The target is the bacterial ribosome-associated translation inhibitor RaiA.

Target sequence: MDTNLEITFHNMTPLPDVESCIRERAEKLERLYDRMVGLRVAVESQHRQHRTGNLYDVHIEMRVPGDELVVSRPPHHARERHASPDALTSVRDAFEAAERRLKDYKERKR

Starting nanobody, numbered sequentially along its chain: QVQLQESGGGLVQPGGSLRLSCAASGTIFGQDPLGWYRQAPGKERELVASILEIPFGRYAESVEGRFTISRDNVKNTLYLQMNSLKPEDTAMYYCRDYEDQSWGQGTQVTVSS

Here is the predicted structure of the unmutated complex.
């Protein structure tokens, strides 16, 4: 992978399945835009007051010439207790948003 | 319509300090990811510092330890404190709101040798 990829896990132990998924999806992003120079992905476990179970936030920063494209999933909505129950689903959702953002960026650069 | 307005640039001697401000109208920064960029003549625009939700926020290696990015949500303002300025910091500095995909108009910083 020519893009400099960084993966971090916050408030949780790293999950090998999630890390593998992230690496696979990162390669897809690189194929979509070969001038991406860096990619950072963070997965954070969230504990919310008055809730049980784990929720996962995923943040992606794509570094491109002269800019960064940033996505977060789930969004900052206060009613996220019904969001994805596992990290893999959250990662996939975040990368789908990242792919859309990157495609839009490419369209504007044409 | 979101509009970002930078201010605080100027001419300063090497070793001096400046504080840049970026005010928003038409939106509230809130917890938006934000950044400062700069562009010197003939160079590509580059990241200087960013605030992101997770500790993704970073400083360019060339400014680390000298610059500090901060946000004041009461004033709806983003700041860049620049200390120990060097001639190579001379550039137009731009405010970026990543959520709105918007840029400011820029403020010039010139560090004379």
């Amino acid at each position: 992978m020519d893009t400099n990829l960084e993966i971090t896990f916050h408030n949780m132990t790293p999950l090998p399945d999630v890390e593998s998924c992230i690496r696979e999806r990162a390669e897809k992003l690189e194929r979509l835009y070969d001038r991406m120079v860096g990619l950072r992905v963070a997965v954070e476990s969230q504990h919310r007051q008055h809730r049980t179970g784990n929720l996962y936030d995923v943040h992606i920063e794509m570094r491109v010439p002269g800019d960064e494209l940033v996505v977060s999933r789930p969004p900052h909505h206060a009613r996220e207790r019904h969001a994805s129950p596992d990290a893999l689903t959250s990662v996939r959702d975040a990368f789908e948003a990242a792919e859309r953002r990157l495609k839009d960026y490419k369209e504007r650069k044409r | 319509q979101v509009q970002l307005q930078e201010s605080g640039g100027g001419l300063v001697q090497p070793g001096g300090s400046l504080r840049l401000s970026c005010a928003a109208s038409g939106t509230i920064f809130g917890q938006d990811p934000l950044g400062w960029y700069r562009q010197a003549p003939g160079k590509e625009r580059e990241l200087v510092a960013s605030i992101l939700e997770i500790p993704f926020g970073r400083y360019a290696e060339s400014v680390e330890g000298r610059f500090t990015i901060s946000r004041d949500n009461v004033k709806n303002t983003l700041y860049l404190q620049m200390n120990s300025l060097k001639p190579e910091d001379t550039a137009m500095y731009y405010c970026r709101d990543y959520e709105d995909q918007s840029w400011g108009q820029g403020t010039q910083v010139t560090v004379s040798s």

Every structure and binding effect described here is computed, not measured.

Is the E53R/P55F mutant predicted to be a better binder than the starting nanobody? In the binder's CDR2, Glu53 hydrogen-bonds to target His76, and Pro55 rests on target His10. Yes, it is predicted better, and it becomes the current lead. Arg53 only grazes target Glu44 and His59, but Phe55 spreads across the target's strand residues Arg40, Val41, Ala42, His59, Ile60 and Glu61. Covering that surface with an aromatic ring probably helps, though neither mutation is tested alone.

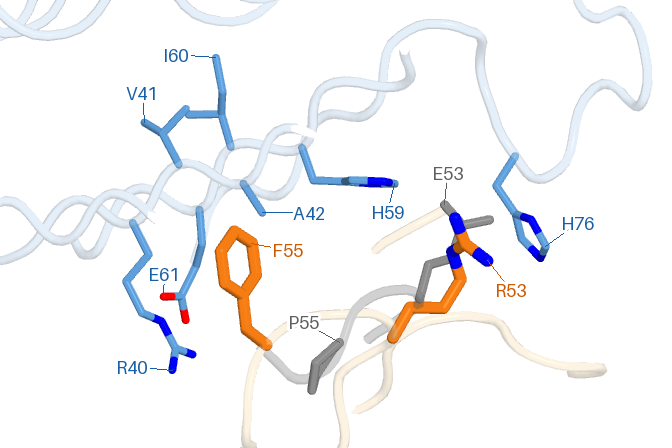
E53R/P55F near target Arg40, His59, Glu61 and His76, with old side chains gray, new ones orange and target residues blue. Dashes in these pictures mark polar contacts in a single prediction; the description keeps to bonds found in a majority of the models.

Is Q31N/P33L expected to out-bind the current lead? In CDR1, Gln31 has no lasting contact, while Pro33 sits against target Val70. No, it is predicted to fall far short. No reliable pose emerges, so contacts cannot tell us why, but proline's rigidity may help shape the loop.

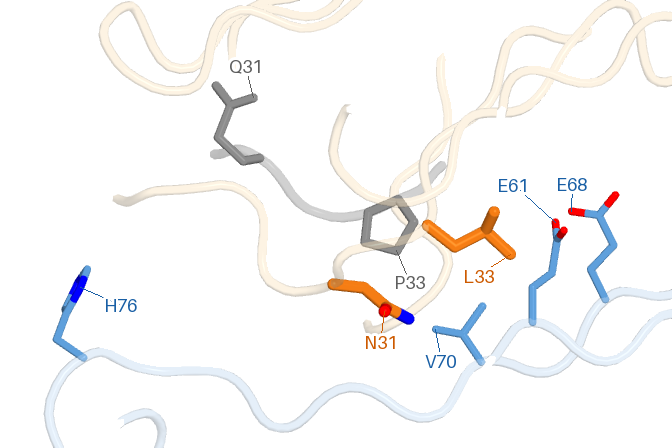
Q31N/P33L with target Glu61, Glu68, Val70 and His76.

Would you expect I54Y/F56S to hold the target more firmly? Binder Ile54 lies against target His10, Ala42, Glu44 and His59, and the backbone of binder Phe56 hydrogen-bonds to target Arg40. No, the predicted grip is about as firm, so the lead stays. Tyr54 keeps those neighbors and hydrogen-bonds to target Glu44, while Ser56 adds a side-chain bond to Arg40. The new bonds may merely repay the cost of displacing water.

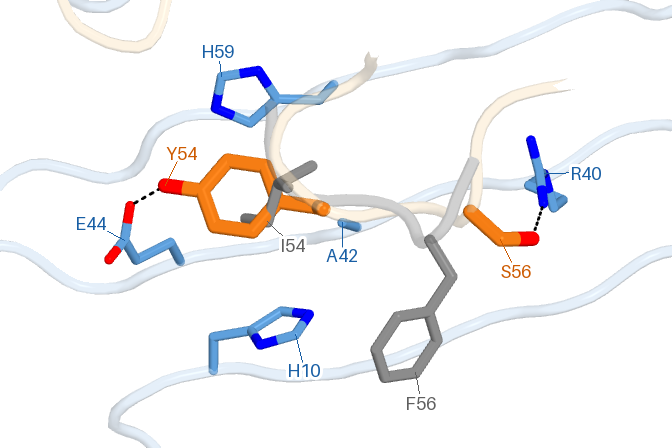
I54Y/F56S with target His10, Arg40, Glu44 and His59.

Does L52E/F55M improve the modelled fit at the interface? Binder Leu52 brushes target Arg40, Glu61 and Val70, and Phe55 covers its strand patch. No, predicted binding worsens. Glu52 finds no stable partner, and Met55 reaches only target His10 and Ala42. Both the lost coverage and an acid placed near target Glu61 could contribute.

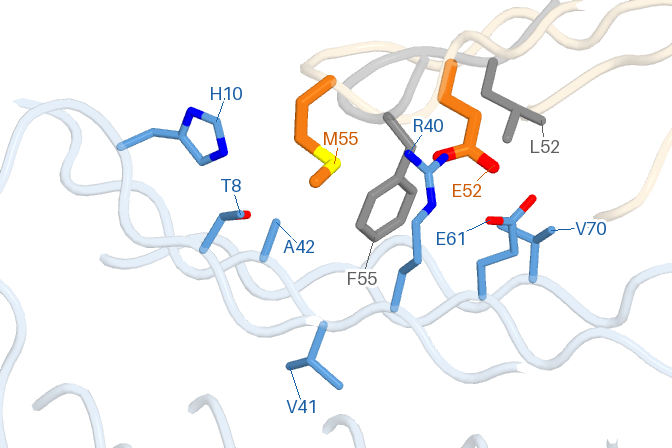
L52E/F55M with target His10, Arg40, Ala42, Glu61 and Val70.

Is T27N/F55Q predicted to be the better binder? Thr27 in CDR1 makes no persistent contact, whereas Phe55 spans the strands around target Ala42 and His59. No, it is predicted worse. Neither new residue settles against the target, suggesting that a polar amide is a poor substitute for the ring.

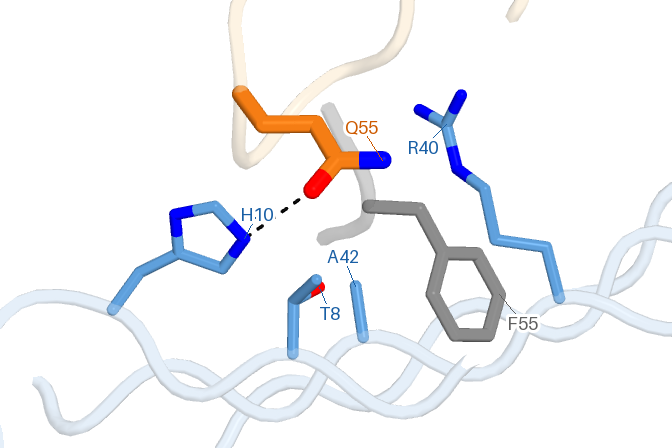
F55Q near target His10, Arg40 and Ala42, with the old binder laid onto the new pose.

Is P33I/R58M predicted to bind more tightly than the current lead? Binder Pro33 touches target Val70, and Arg58 in CDR2 forms a salt bridge with target Glu61, close to the target's positive Arg40 and Arg63. No, it falls well short in the prediction. The complex cannot be modelled with confidence. Losing the salt bridge or the proline may outweigh any relief from charge repulsion.

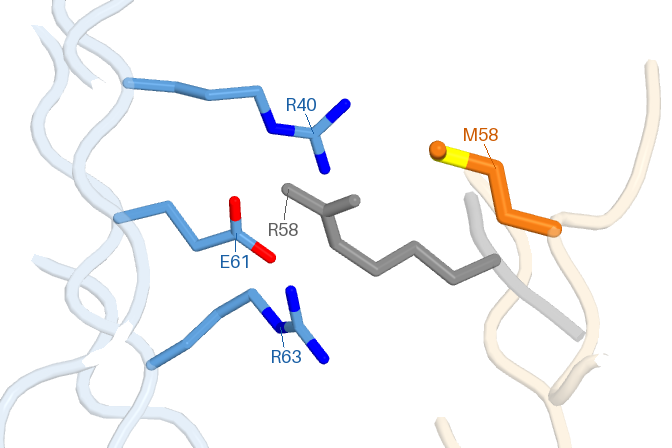
R58M, laid onto the earlier design's pose, with target Arg40, Glu61 and Arg63.

What do you think: is I54M/F55M predicted to leave the target more firmly bound? Binder Ile54 and Phe55 cover adjoining patches that share target Ala42 and His59. No, the computed hold is much the same, and the lead is kept. Met54 lies along target Ala42, Val43, Glu44 and His59, and Met55 meets Arg40 and His59. Flexible hydrophobic side chains can apparently serve here, so a ring at 55 is not indispensable.

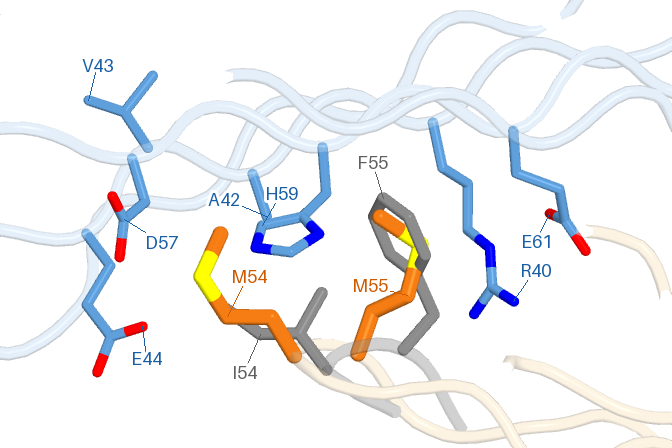
I54M/F55M with target Arg40, Ala42, Val43, Glu44 and His59.

Does F55L/Y98G make the modelled surfaces more complementary? Binder Phe55 occupies the strand patch, while Tyr98 in CDR3 leans on target Glu68 and Val70. No, predicted binding is far worse. There is no dependable pose to inspect, but shrinking both side chains plausibly removes too much packing, and glycine may loosen CDR3.

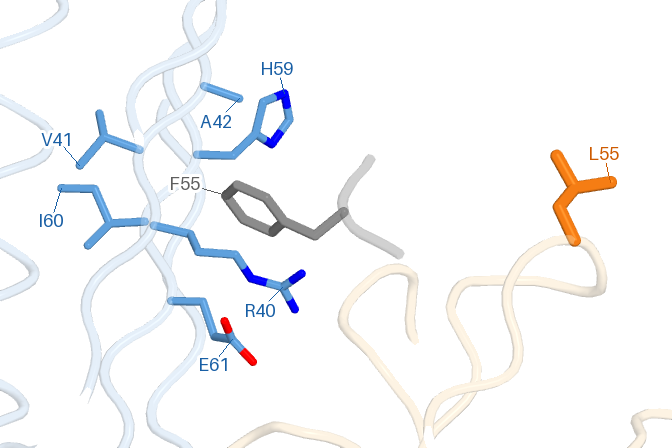
F55L, laid onto the earlier design's pose, with target Arg40, Ala42, His59 and Glu61.

Is L52F/Y98W expected to bind better? Binder Leu52 skims target Val70, which Tyr98 also touches, and both mutations add bulk. No, it is predicted much worse. Its placement on the target is uncertain, so crowding around Val70 is only a possible explanation.

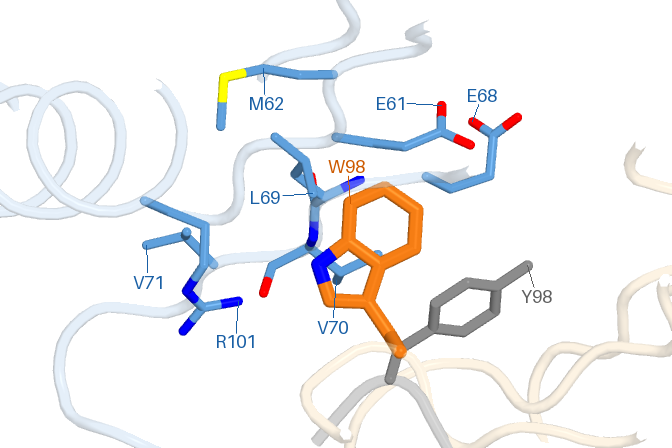
Y98W, laid onto the earlier design's pose, with target Glu61, Glu68, Val70 and Arg101.

Can R58N/Y98R beat the current lead in predicted binding? Binder Arg58 pairs with target Glu61, and Tyr98 rests on target Glu68 and Val70. No, the prediction puts it far behind, without a trustworthy pose. Asparagine cannot form the salt bridge, and arginine may suit Val70 poorly, but we cannot separate these effects.

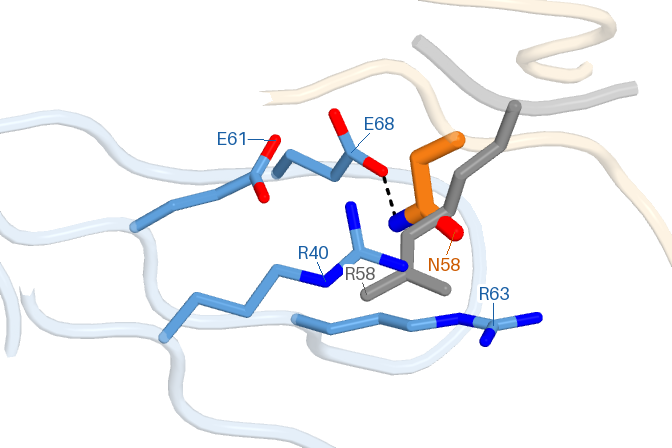
R58N with target Arg40, Glu61, Arg63 and Glu68.

I'm curious what you make of D32G/I54Y: is the target predicted to be held more firmly? Asp32 in CDR1 has no regular partner, and Ile54 nestles among target His10, Ala42, Glu44 and His59. No, less firmly, by the prediction. The Gly32 backbone bonds to target His76, but Tyr54 disengages, and Phe55 loses target Arg40, Val41 and Ala42. Since Tyr54 is tolerated alongside Ser56, the glycine or this particular pairing may be shifting the loops.

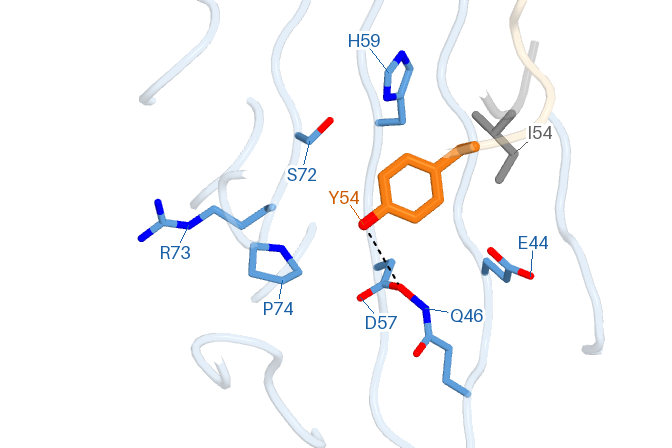
I54Y with target Glu44, Gln46, Asp57 and His59.

Does F55E/D100Y improve predicted complementarity? Binder Phe55 covers a patch that includes target Glu61, while Asp100 in CDR3 makes no consistent contact. No, modelled binding worsens. Tyr100 touches and hydrogen-bonds to target His77, but Glu55 meets only target His10. The new loop contact apparently cannot make up for trading hydrophobic coverage for a charge.

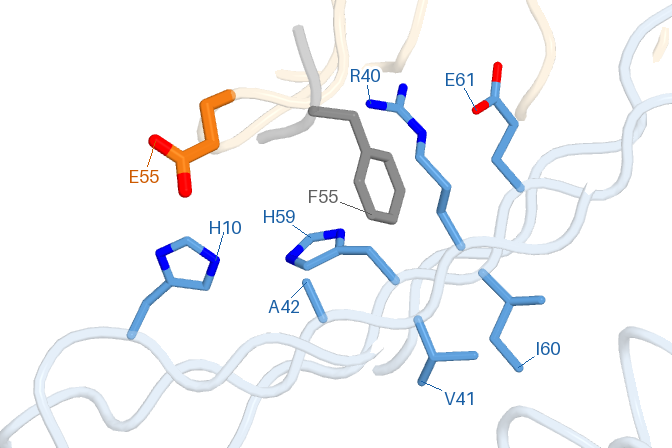
F55E with target His10, Arg40, Ala42, His59 and Glu61.

Is F56S/Y98L predicted to be the better binder? Binder Phe56 holds target Arg40 through its backbone, and Tyr98 lies on target Glu68 and Val70. Yes, it is predicted better, and both mutations join the current lead. Ser56 adds a side-chain hydrogen bond to Arg40, and the Leu98 backbone bonds to Arg101 on a target helix. Framework Tyr37 and Leu47 gain bonds to target Asp67 and Gly66, while other links go, including binder Arg96's salt bridge to Asp67. Those gains also appear in the tied I54Y/F56S mutant, which hints that Leu98 matters without isolating it.

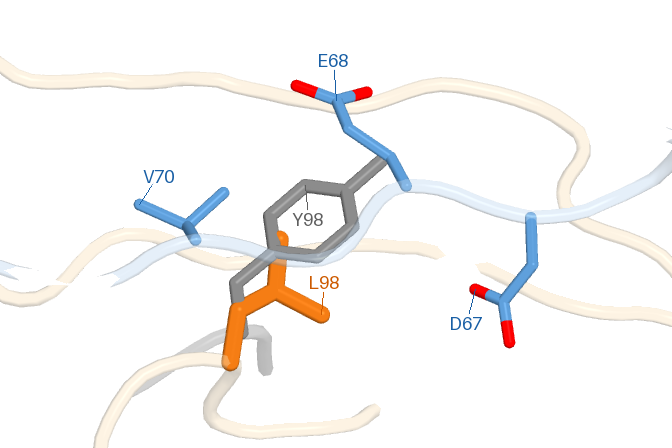
Y98L with target Asp67, Glu68 and Val70.

Can P33L/E99N surpass this new lead in computed binding? Binder Pro33 still meets target Val70, while Glu99 in CDR3 lies along target Pro75, His76 and His77, hydrogen-bonding to that loop's backbone. No, it is predicted to fall far short. Leu33 touches target Val70 and Ser72, but Asn99 gives up the loop contacts, and Leu98 loses its bond to target Arg101. A weakened CDR3 anchor may compound the loss of proline.

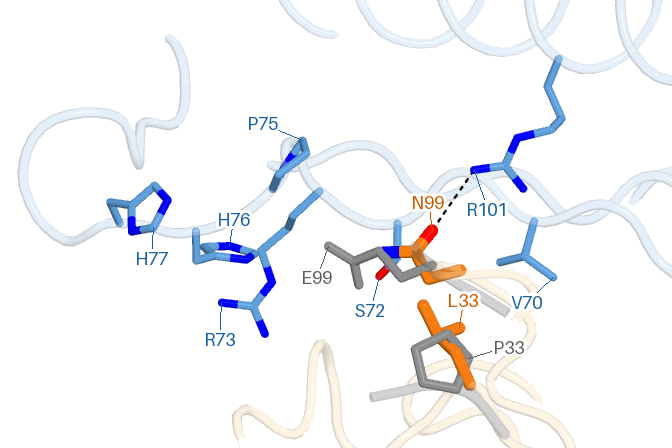
P33L/E99N with target Val70, Ser72, His76, His77 and Arg101.

Would you say P33L/I54F is predicted to grip the target more firmly? Binder Pro33 sits on target Val70, and Ile54 on target His10, Ala42 and His59. No, the predicted grip is far weaker. Both new residues keep those partners, and Phe54 adds target Glu44. However, Phe55 loses target His59 and Ile60, and Ser56 its side-chain bond to Arg40, so the cost may be indirect.

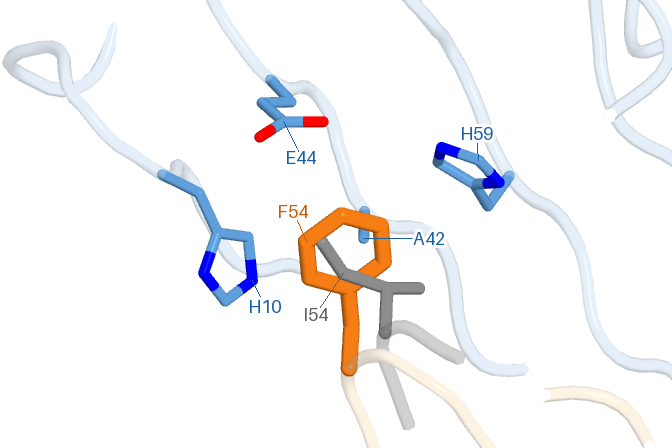
I54F with target His10, Ala42, Glu44 and His59.

Does L52S/I54F give a better-matched interface in the model? Binder Leu52 lightly touches target Arg40, Glu61, Glu68 and Val70, and Ile54 rests on target His10, Ala42 and His59. No, predicted binding is essentially unchanged, and the lead stands. Ser52 hydrogen-bonds to target Glu61 and Phe54 extends to target Glu44, perhaps offsetting bonds lost by binder Arg53 and Ser56. Because Phe54 is tolerated here, P33L looks the likelier cause of the previous mutant's drop.

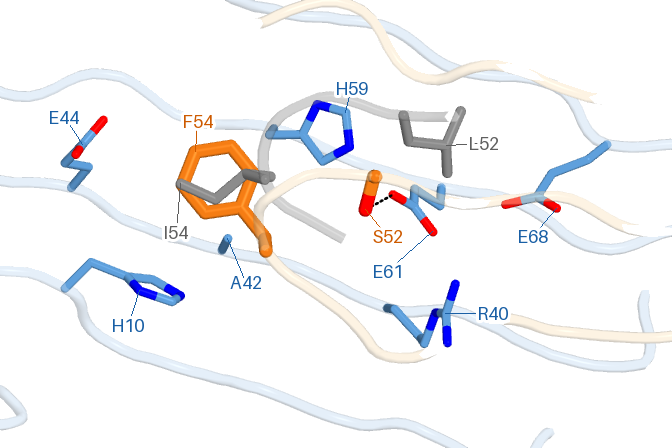
L52S/I54F with target His10, Glu44, His59, Glu61 and Glu68.

The best design overall carries E53R/P55F/F56S/Y98L. It is predicted to bind far better than the start, with moderate confidence in its modelled interface.

Final sequence: QVQLQESGGGLVQPGGSLRLSCAASGTIFGQDPLGWYRQAPGKERELVASILRIFSGRYAESVEGRFTISRDNVKNTLYLQMNSLKPEDTAMYYCRDLEDQSWGQGTQVTVSS

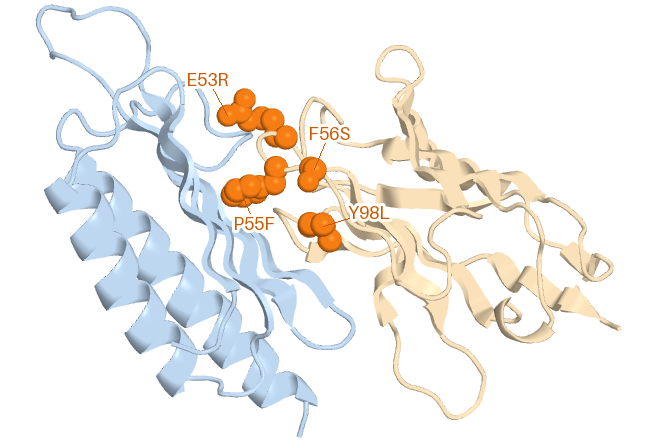
The whole final complex, with the target pale blue, the binder pale orange and side chains that differ from the start as orange spheres.

So what does RaiA want from a binder? Since the mutations come in pairs, each position's role is an inference. The predictions favor hydrophobic side chains at binder positions 54 and 55, covering the target strands around Ala42 and His59. Isoleucine with phenylalanine serves well, paired methionines are comparable, and an aromatic at 54 brings no clear gain. Around that patch they favor polar partners: Arg53 for target Glu44 and His59, Ser56 for target Arg40, and Arg58 for target Glu61. Elsewhere they favor rigid Pro33 on target Val70, medium-sized Leu98 with its backbone bonded to target Arg101, Glu99 against the target's His76 loop, and framework Tyr37 and Leu47 beside target Asp67.

The predictions disfavor designs with a polar or acidic residue at binder position 55, glutamate or phenylalanine at 52, or glycine, tryptophan or arginine at 98. Every mutant that replaces binder Pro33, Arg58 or Glu99 is predicted to bind far worse, with the evidence strongest for keeping the proline.